Changing a nanobody against a bacterial YCII-related protein

The target is a bacterial YCII-related domain-containing protein, and the binder is a nanobody. Nothing here is measured in a laboratory: every structure is modelled, and every effect is judged from the predicted interface.

Target sequence: MENRTKSKFLVIYQDLNYDIPFTPELSDELTKKHVEHCRDLDSRGILFLCGPVMGEEKGMFILSAESLEEAEDCVNRDPFIINKCYKSYVINEIEEANAGNNYLLEKYLSGE

Starting nanobody: EVQLVESGGGLVQAGGSLRLSCVASGIDIRYKIMAWYRQPPGNERDWVATINIFFKRYADSVKGRFTVSRDNAKNTLYLQMNSLEPEDTATYYCWDLENEIWGQGTLVTVSS

In silico complex, binder last:
Amino acid sequence: MENRTKSKFLVIYQDLNYDIPFTPELSDELTKKHVEHCRDLDSRGILFLCGPVMGEEKGMFILSAESLEEAEDCVNRDPFIINKCYKSYVINEIEEANAGNNYLLEKYLSGE
Amino acid sequence: EVQLVESGGGLVQAGGSLRLSCVASGIDIRYKIMAWYRQPPGNERDWVATINIFFKRYADSVKGRFTVSRDNAKNTLYLQMNSLEPEDTATYYCWDLENEIWGQGTLVTVSS
Repeated sequence: MENRTKSKFLVIYQDLNYDIPFTPELSDELTKKHVEHCRDLDSRGILFLCGPVMGEEKGMFILSAESLEEAEDCVNRDPFIINKCYKSYVINEIEEANAGNNYLLEKYLSGE
Repeated sequence: EVQLVESGGGLVQAGGSLRLSCVASGIDIRYKIMAWYRQPPGNERDWVATINIFFKRYADSVKGRFTVSRDNAKNTLYLQMNSLEPEDTATYYCWDLENEIWGQGTLVTVSS
């Protein structure tokens, strides 16, 4: 089925890989490539939000993609994933809850 | 002016612990790539650990024993050194990649 509607996908990078001893220079190079990847996703309208999860050793992305396969392809091209900076990630479709849809309870509070 | 000032070195018995500090001024270390290096007597300066907002990395020789961290409110980088061995004897330096600035170093001596 062809689907032109985009969904949001929560991606959590996890299990930080300490076995790769990147020096500061290699870490800088990798970080710059990761930022380039983020800029590319943003320019294509795929990147909704991203950032490190403070207090944990995890990364977070919210991607707007047409399918789980597209979202996974984007993640697998991230230099952090290619270079195995994290040993795993999880990805799940989410549905946005906000004031506009009354946090997904629209029926009784939409005030028509 | 960017300055890095290390402290916390000293004499410790094998198996002991020390915590090194690197106080930064003239730079906000929160988002910077910072590193610890060490120079054993009569040897070249070796990479020990790297930290940035995304992840931490360690040299194989210190993995599981050393932990790099930072306190952004104090603008201070730390190196917690546990299970110290005589081979860890060195002058320890913190490093700011962006400005290519070293601190003055702090001497750690691990006795048998």

Numbering is sequential along each chain, with no antibody scheme applied. In the starting design, the nanobody's Ile33, Ala35, Tyr37, Trp47, Thr50, Trp95 and Leu97 surround the target's Pro24, at the start of a helix. In CDR2, Ile53 lies on the target's Pro52 and Met54, while Phe54 and Phe55 both meet its Phe80. The nanobody's Arg57, Tyr58 and Lys63 follow the target loop from Tyr18 to Phe22. Each mutant is made from the best design so far and compared with it.

Mutant 1. Ile53→Arg in CDR2 is predicted to make the nanobody bind more loosely. Isoleucine rests on the target's nonpolar Pro52 and Met54, whereas with arginine no reliable pose emerges. That patch probably offers too little to compensate for a charged group. Ile53 stays.

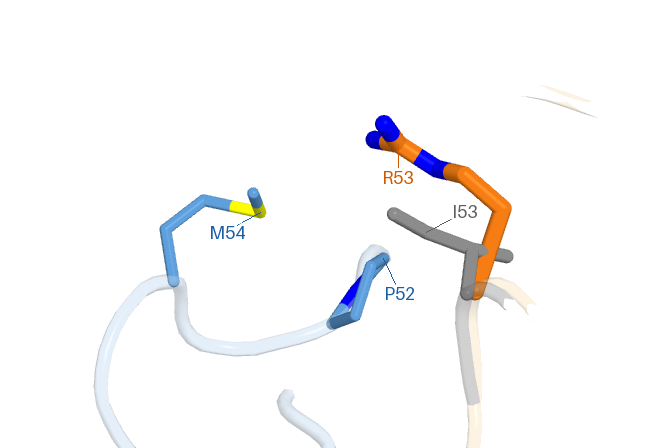
Ile53→Arg beside the target's Pro52 and Met54, with the old side chain gray, the new one orange and target residues blue. Each close-up shows one of several predicted models, with close polar atoms joined by dashes; the description keeps to bonds found in a majority of the models.

Mutant 2. Ile33→Arg in CDR1 likely makes a looser binder, according to the model. Isoleucine contacts the target's Pro24 and Asp28. Arginine could in principle pair with that aspartate, but the complex becomes uncertain, suggesting that compact nonpolar packing matters more here. The change is dropped.

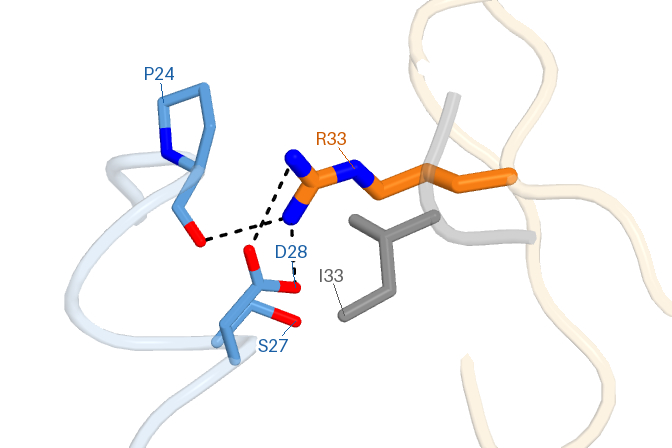
Ile33→Arg with the target's Pro24, Ser27 and Asp28.

Mutant 3. With Phe54→Trp in CDR2, the computed affinity is higher. Phenylalanine touches the target's Thr31, His34 and Phe80. Tryptophan gives up Thr31 but also reaches the strand residues Gly51, Pro52, Gly59 and Phe61, keeping a backbone hydrogen bond to the target's Tyr86. Glycines have no side chain, so they plausibly leave room for the larger ring. Trp54 is carried forward.

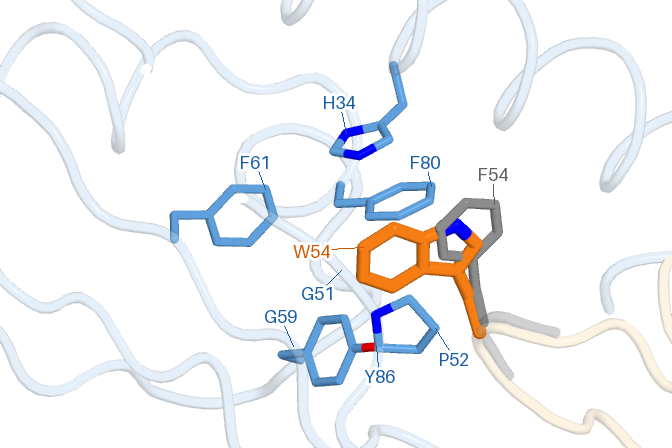
Phe54→Trp among the target's His34, Gly51, Pro52, Gly59, Phe61, Phe80 and Tyr86.

Mutant 4. Together, Leu97→His and Glu100→Lys in CDR3 increase the predicted affinity. Histidine keeps leucine's contacts with the target's Pro24, Glu25 and Asp28 and adds a hydrogen bond to Asp28, as a polar ring can. Position 100 makes no lasting contact in either form, although lysine might suit this acidic target from a distance. The two effects cannot be separated here, and both changes are kept.

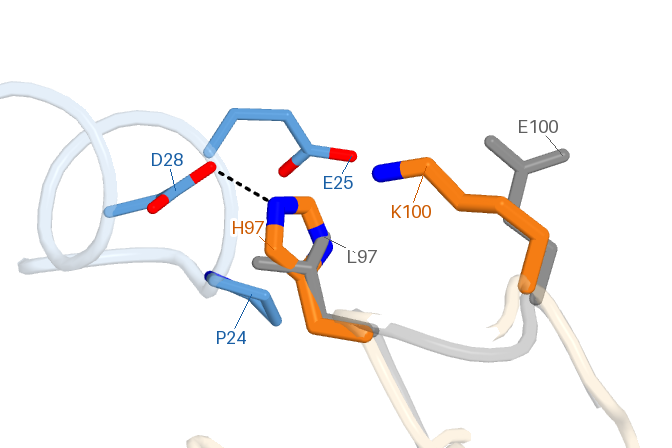
Leu97→His and Glu100→Lys, with the target's Pro24, Glu25 and Asp28.

Mutant 5. With Ile33→Lys, the nanobody is expected to bind far more loosely than the best design so far. Isoleucine now lies against the target's Pro24, Ser27 and Asp28, and lysine leaves the model without a dependable pose. As with arginine, a long, charged side chain seems a poor fit for this snug site. Ile33 remains.

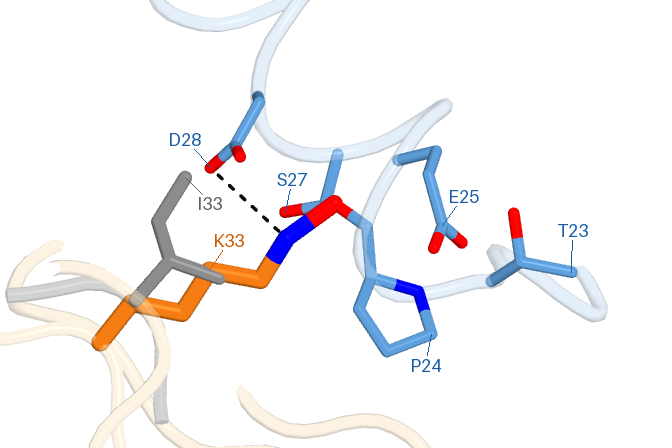
Ile33→Lys beside the target's Thr23, Pro24, Glu25, Ser27 and Asp28.

Mutant 6. Trp54→Met, Phe55→Tyr and His97→Met make a much looser binder in the prediction. They remove the broad ring at 54, add a hydroxyl where Phe55 meets the target's Leu16, Phe22 and Phe80, and take away the group that hydrogen-bonds to its Asp28. Any of these could hurt, but the pose is too uncertain to say which does. None is kept.

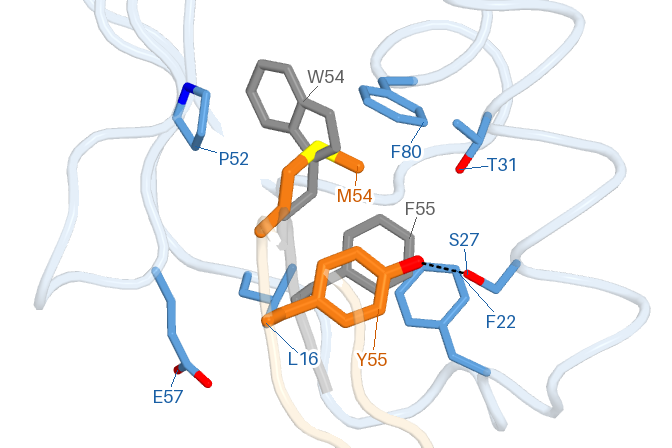
Trp54→Met and Phe55→Tyr with the target's Leu16, Phe22, Ser27, Thr31, Pro52, Glu57 and Phe80.

Mutant 7. The modelled affinity of the Trp54→Phe, His97→Leu mutant is far lower. Phenylalanine regains the target's Thr31 but loses Gly51, Pro52, Gly59 and Phe61, and leucine cannot hydrogen-bond to its Asp28. This is the starting design plus Lys100, so the lysine alone evidently cannot sustain the earlier gains. Trp54 and His97 stay.

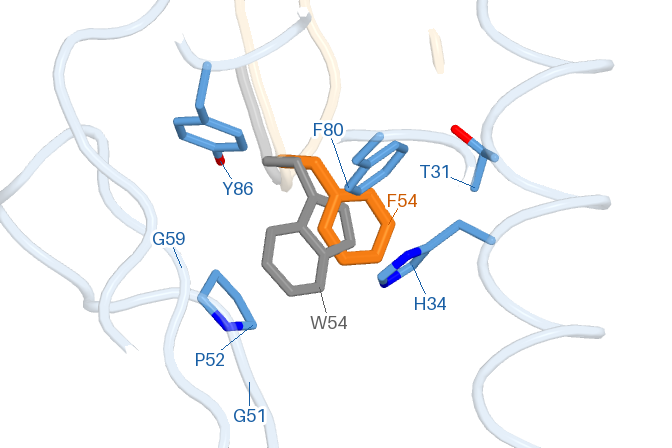
Trp54→Phe with the target's Thr31, His34, Gly51, Pro52, Gly59, Phe80 and Tyr86.

Mutant 8. Thr50→Ser, Phe55→Tyr and Lys56→Phe, all in CDR2, sharply decrease the predicted affinity. Beforehand, Thr50 hydrogen-bonds to the backbone of the target's Phe22, Phe55 sits among nonpolar residues, and Lys56 grazes the target's Tyr18 and Glu57. Afterwards, the model cannot place the nanobody with confidence. Tyr55 is shared with mutant 6, hinting that its hydroxyl is unwelcome, though it is never tested alone. All three are discarded.

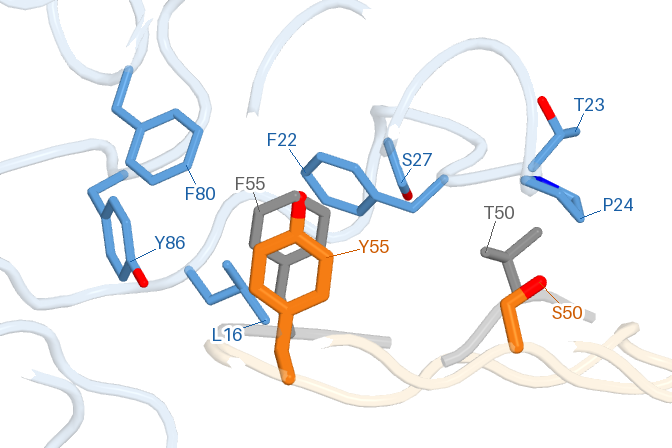
Phe55→Tyr and Thr50→Ser with the target's Leu16, Phe22, Thr23, Pro24, Ser27, Phe80 and Tyr86.

Mutant 9. Arg57→Gly in CDR2 is predicted to make the nanobody bind far more tightly. Arginine lies against the target's Tyr18 and Phe22 and hydrogen-bonds to the backbone of Ile20 and Cys85, while glycine only brushes Phe22. Losing these contacts does not explain the gain. Perhaps removing a bulky side chain, or freeing the backbone, lets CDR2 settle more comfortably. Gly57 is carried forward.

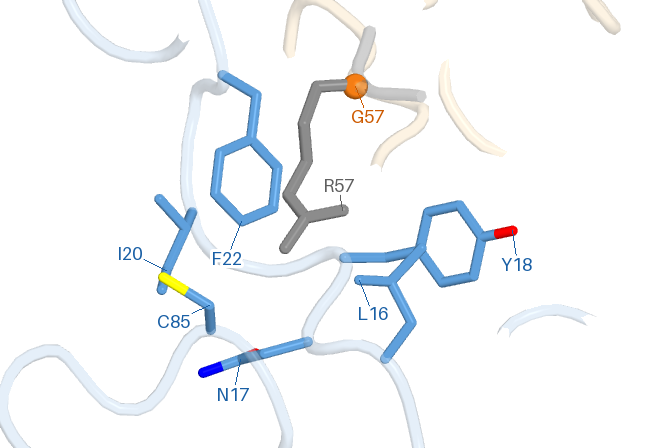
Arg57→Gly beside the target's Leu16, Asn17, Tyr18, Ile20, Phe22 and Cys85.

Mutant 10. Thr50→Ser, Ile53→Met and Phe55→Gly likely give a looser binder, the model suggests. Serine keeps the hydrogen bond to the target's Phe22 but loses Thr23, and methionine still covers its Pro52 and Met54. Glycine gives up nearly all the packing of Phe55 against the target's Leu16, Phe22, Phe80, Cys85 and Tyr86. That missing ring is the likeliest cause, and new contacts from the nanobody's Ala35 and Asn52 apparently do not compensate. The mutant is set aside.

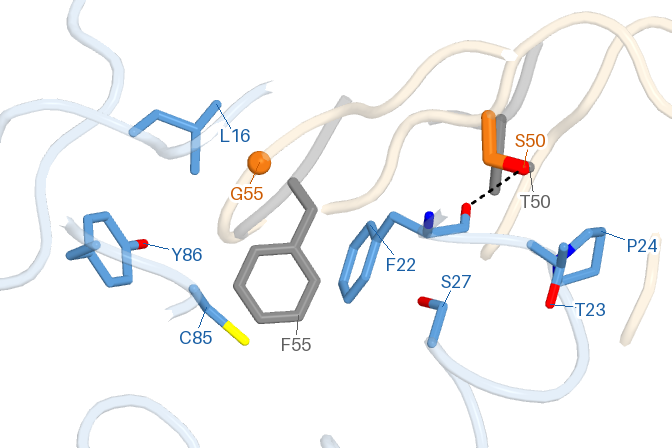
Phe55→Gly and Thr50→Ser with the target's Leu16, Phe22, Thr23, Pro24, Ser27, Cys85 and Tyr86.

Mutant 11. With Ile53→Leu, the computed affinity is about the same as that of the best design so far. Leucine covers the target's Pro52 and Met54 just as isoleucine does, and the nanobody's Phe55 picks up the target's Ser27 and Leu30 without clear benefit. The patch appears to accept either nonpolar shape. Ile53 stays.

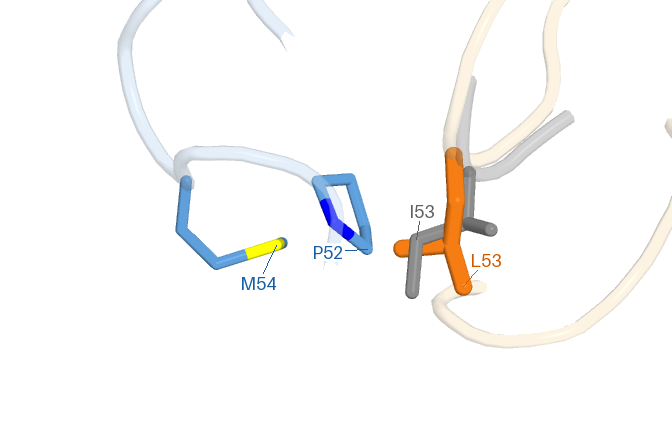
Ile53→Leu beside the target's Pro52 and Met54.

Mutant 12. His97→Val decreases the predicted affinity. Histidine spans the target's Pro24, Glu25 and Asp28, by now without its hydrogen bond, while the shorter valine reaches only Pro24. Elsewhere, the nanobody's Ile33 loses Pro24, and its Phe55 trades Cys85 and Tyr86 for Ser27. Reach therefore seems to matter at position 97, and histidine is retained.

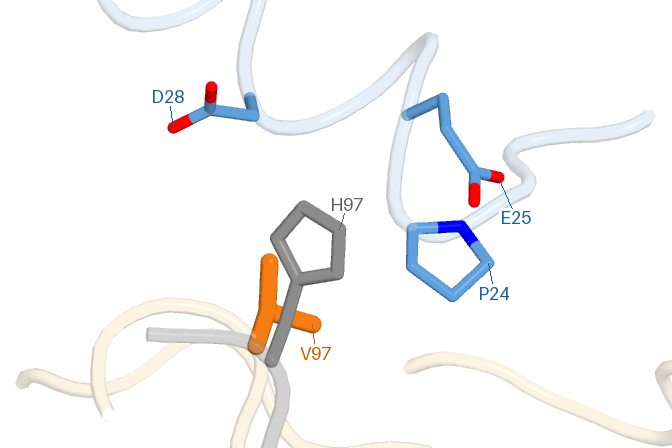
His97→Val with the target's Pro24, Glu25 and Asp28.

Mutant 13. With Asp28→Ser in its own CDR1, the nanobody is expected to bind about as tightly as before. Neither side chain makes a lasting contact with the target, which probably explains why removing the charge matters little. The change is not kept.

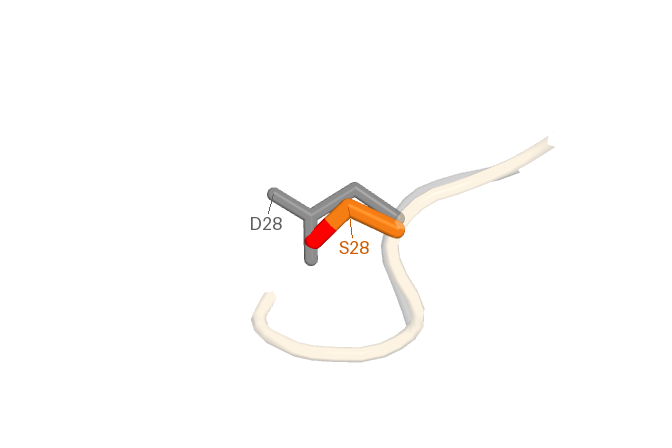
The nanobody's Asp28→Ser, with no target residue near enough to be drawn.

Mutant 14. Tyr31→His in CDR1 makes the nanobody neither noticeably tighter nor looser in the model. Both rings stay clear of steady contact with the target, so the swap has little to act on. Tyr31 remains.

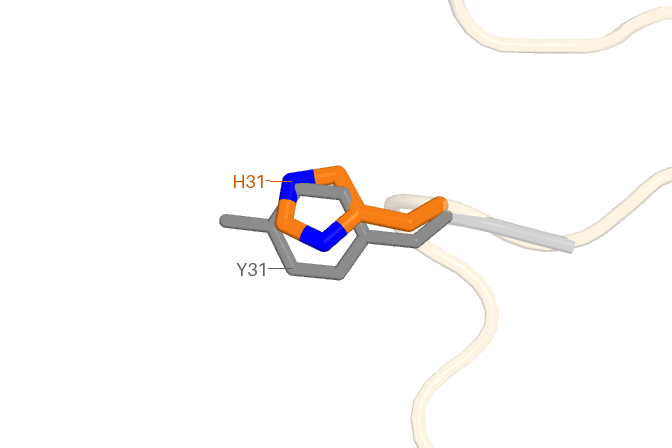
The nanobody's Tyr31→His, with no target residue near enough to be drawn.

Mutant 15. With Thr50→Ser, Asn52→Asp and Ile53→Leu in CDR2, the predicted affinity is higher. Serine loses the hydrogen bond to the target's Phe22, and leucine keeps Pro52 and Met54. Where asparagine only skims the target's Ser27 and Thr31, aspartate hydrogen-bonds to Ser27, whose hydroxyl suits a carboxylate partner. The nanobody's Lys56 also gains a salt bridge with the target's Glu57, and Phe55 reaches Ser27, though Trp95 loses Pro24. Leu53 alone makes little difference, which points to the other changes or the combination, without singling out Asp52. All three are kept.

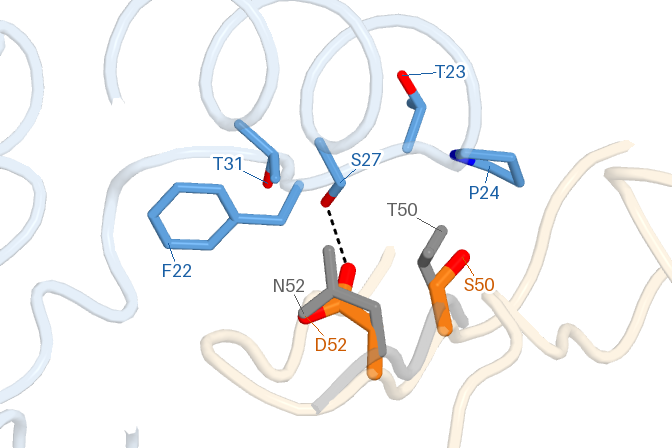
Thr50→Ser and Asn52→Asp with the target's Phe22, Thr23, Pro24, Ser27 and Thr31.

Mutant 16. Ser50→Leu, Leu53→Tyr and Phe55→Leu decrease the modelled affinity. Leu50 makes fuller contact with the target's Phe22, Thr23, Pro24 and Ser27, and Tyr53 still covers its Pro52 and Met54. Leu55, however, loses the target's Leu16, Cys85 and Tyr86. The smaller side chain at 55 may be responsible, though crowding at 50 or 53 is also possible. None is kept.

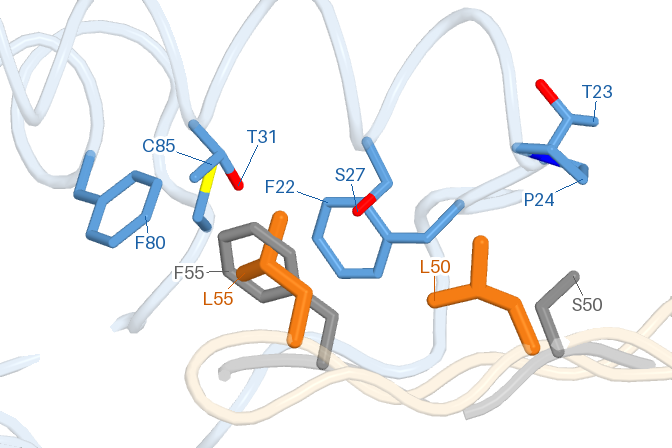
Phe55→Leu and Ser50→Leu with the target's Phe22, Thr23, Pro24, Ser27, Thr31, Phe80 and Cys85.

The best design overall is mutant 15, which carries Thr50→Ser, Asn52→Asp, Ile53→Leu, Phe54→Trp, Arg57→Gly, Leu97→His and Glu100→Lys. Its interface is modelled with confidence, and it is predicted to bind far more tightly than the starting design.

Final nanobody: EVQLVESGGGLVQAGGSLRLSCVASGIDIRYKIMAWYRQPPGNERDWVASIDLWFKGYADSVKGRFTVSRDNAKNTLYLQMNSLEPEDTATYYCWDHENKIWGQGTLVTVSS

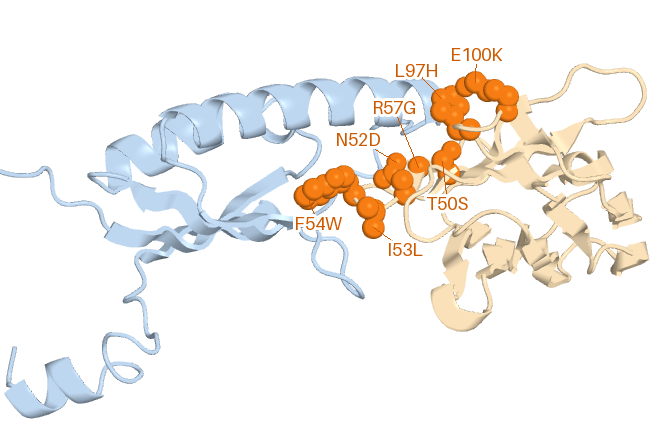
The whole final complex, with the target pale blue, the nanobody pale orange and side chains that differ from the start as orange spheres.

Against this target, the predictions favor a nonpolar core in CDR2. That means tryptophan at 54 to reach the target's strands around Gly51 and Gly59, isoleucine or leucine at 53 over its Pro52 and Met54, and phenylalanine at 55 among its Leu16, Phe22 and Phe80. Every mutant replacing Phe55 fares worse, although each carries other changes too. At 57, the predictions strongly favor glycine over arginine.

Around the target's Pro24, the favored design keeps Ile33, Tyr37 and Trp47, with His97 extending to the target's Glu25 and Asp28. Ser50 and Asp52 are supported only as part of a combination, which pairs Asp52 with the target's Ser27 and Lys56 with its Glu57. The changes tried at nanobody positions 28 and 31 matter little. The predictions argue against long, positively charged side chains at 33 and 53, even with an acidic residue beside 33, and against a side chain as short as valine at 97.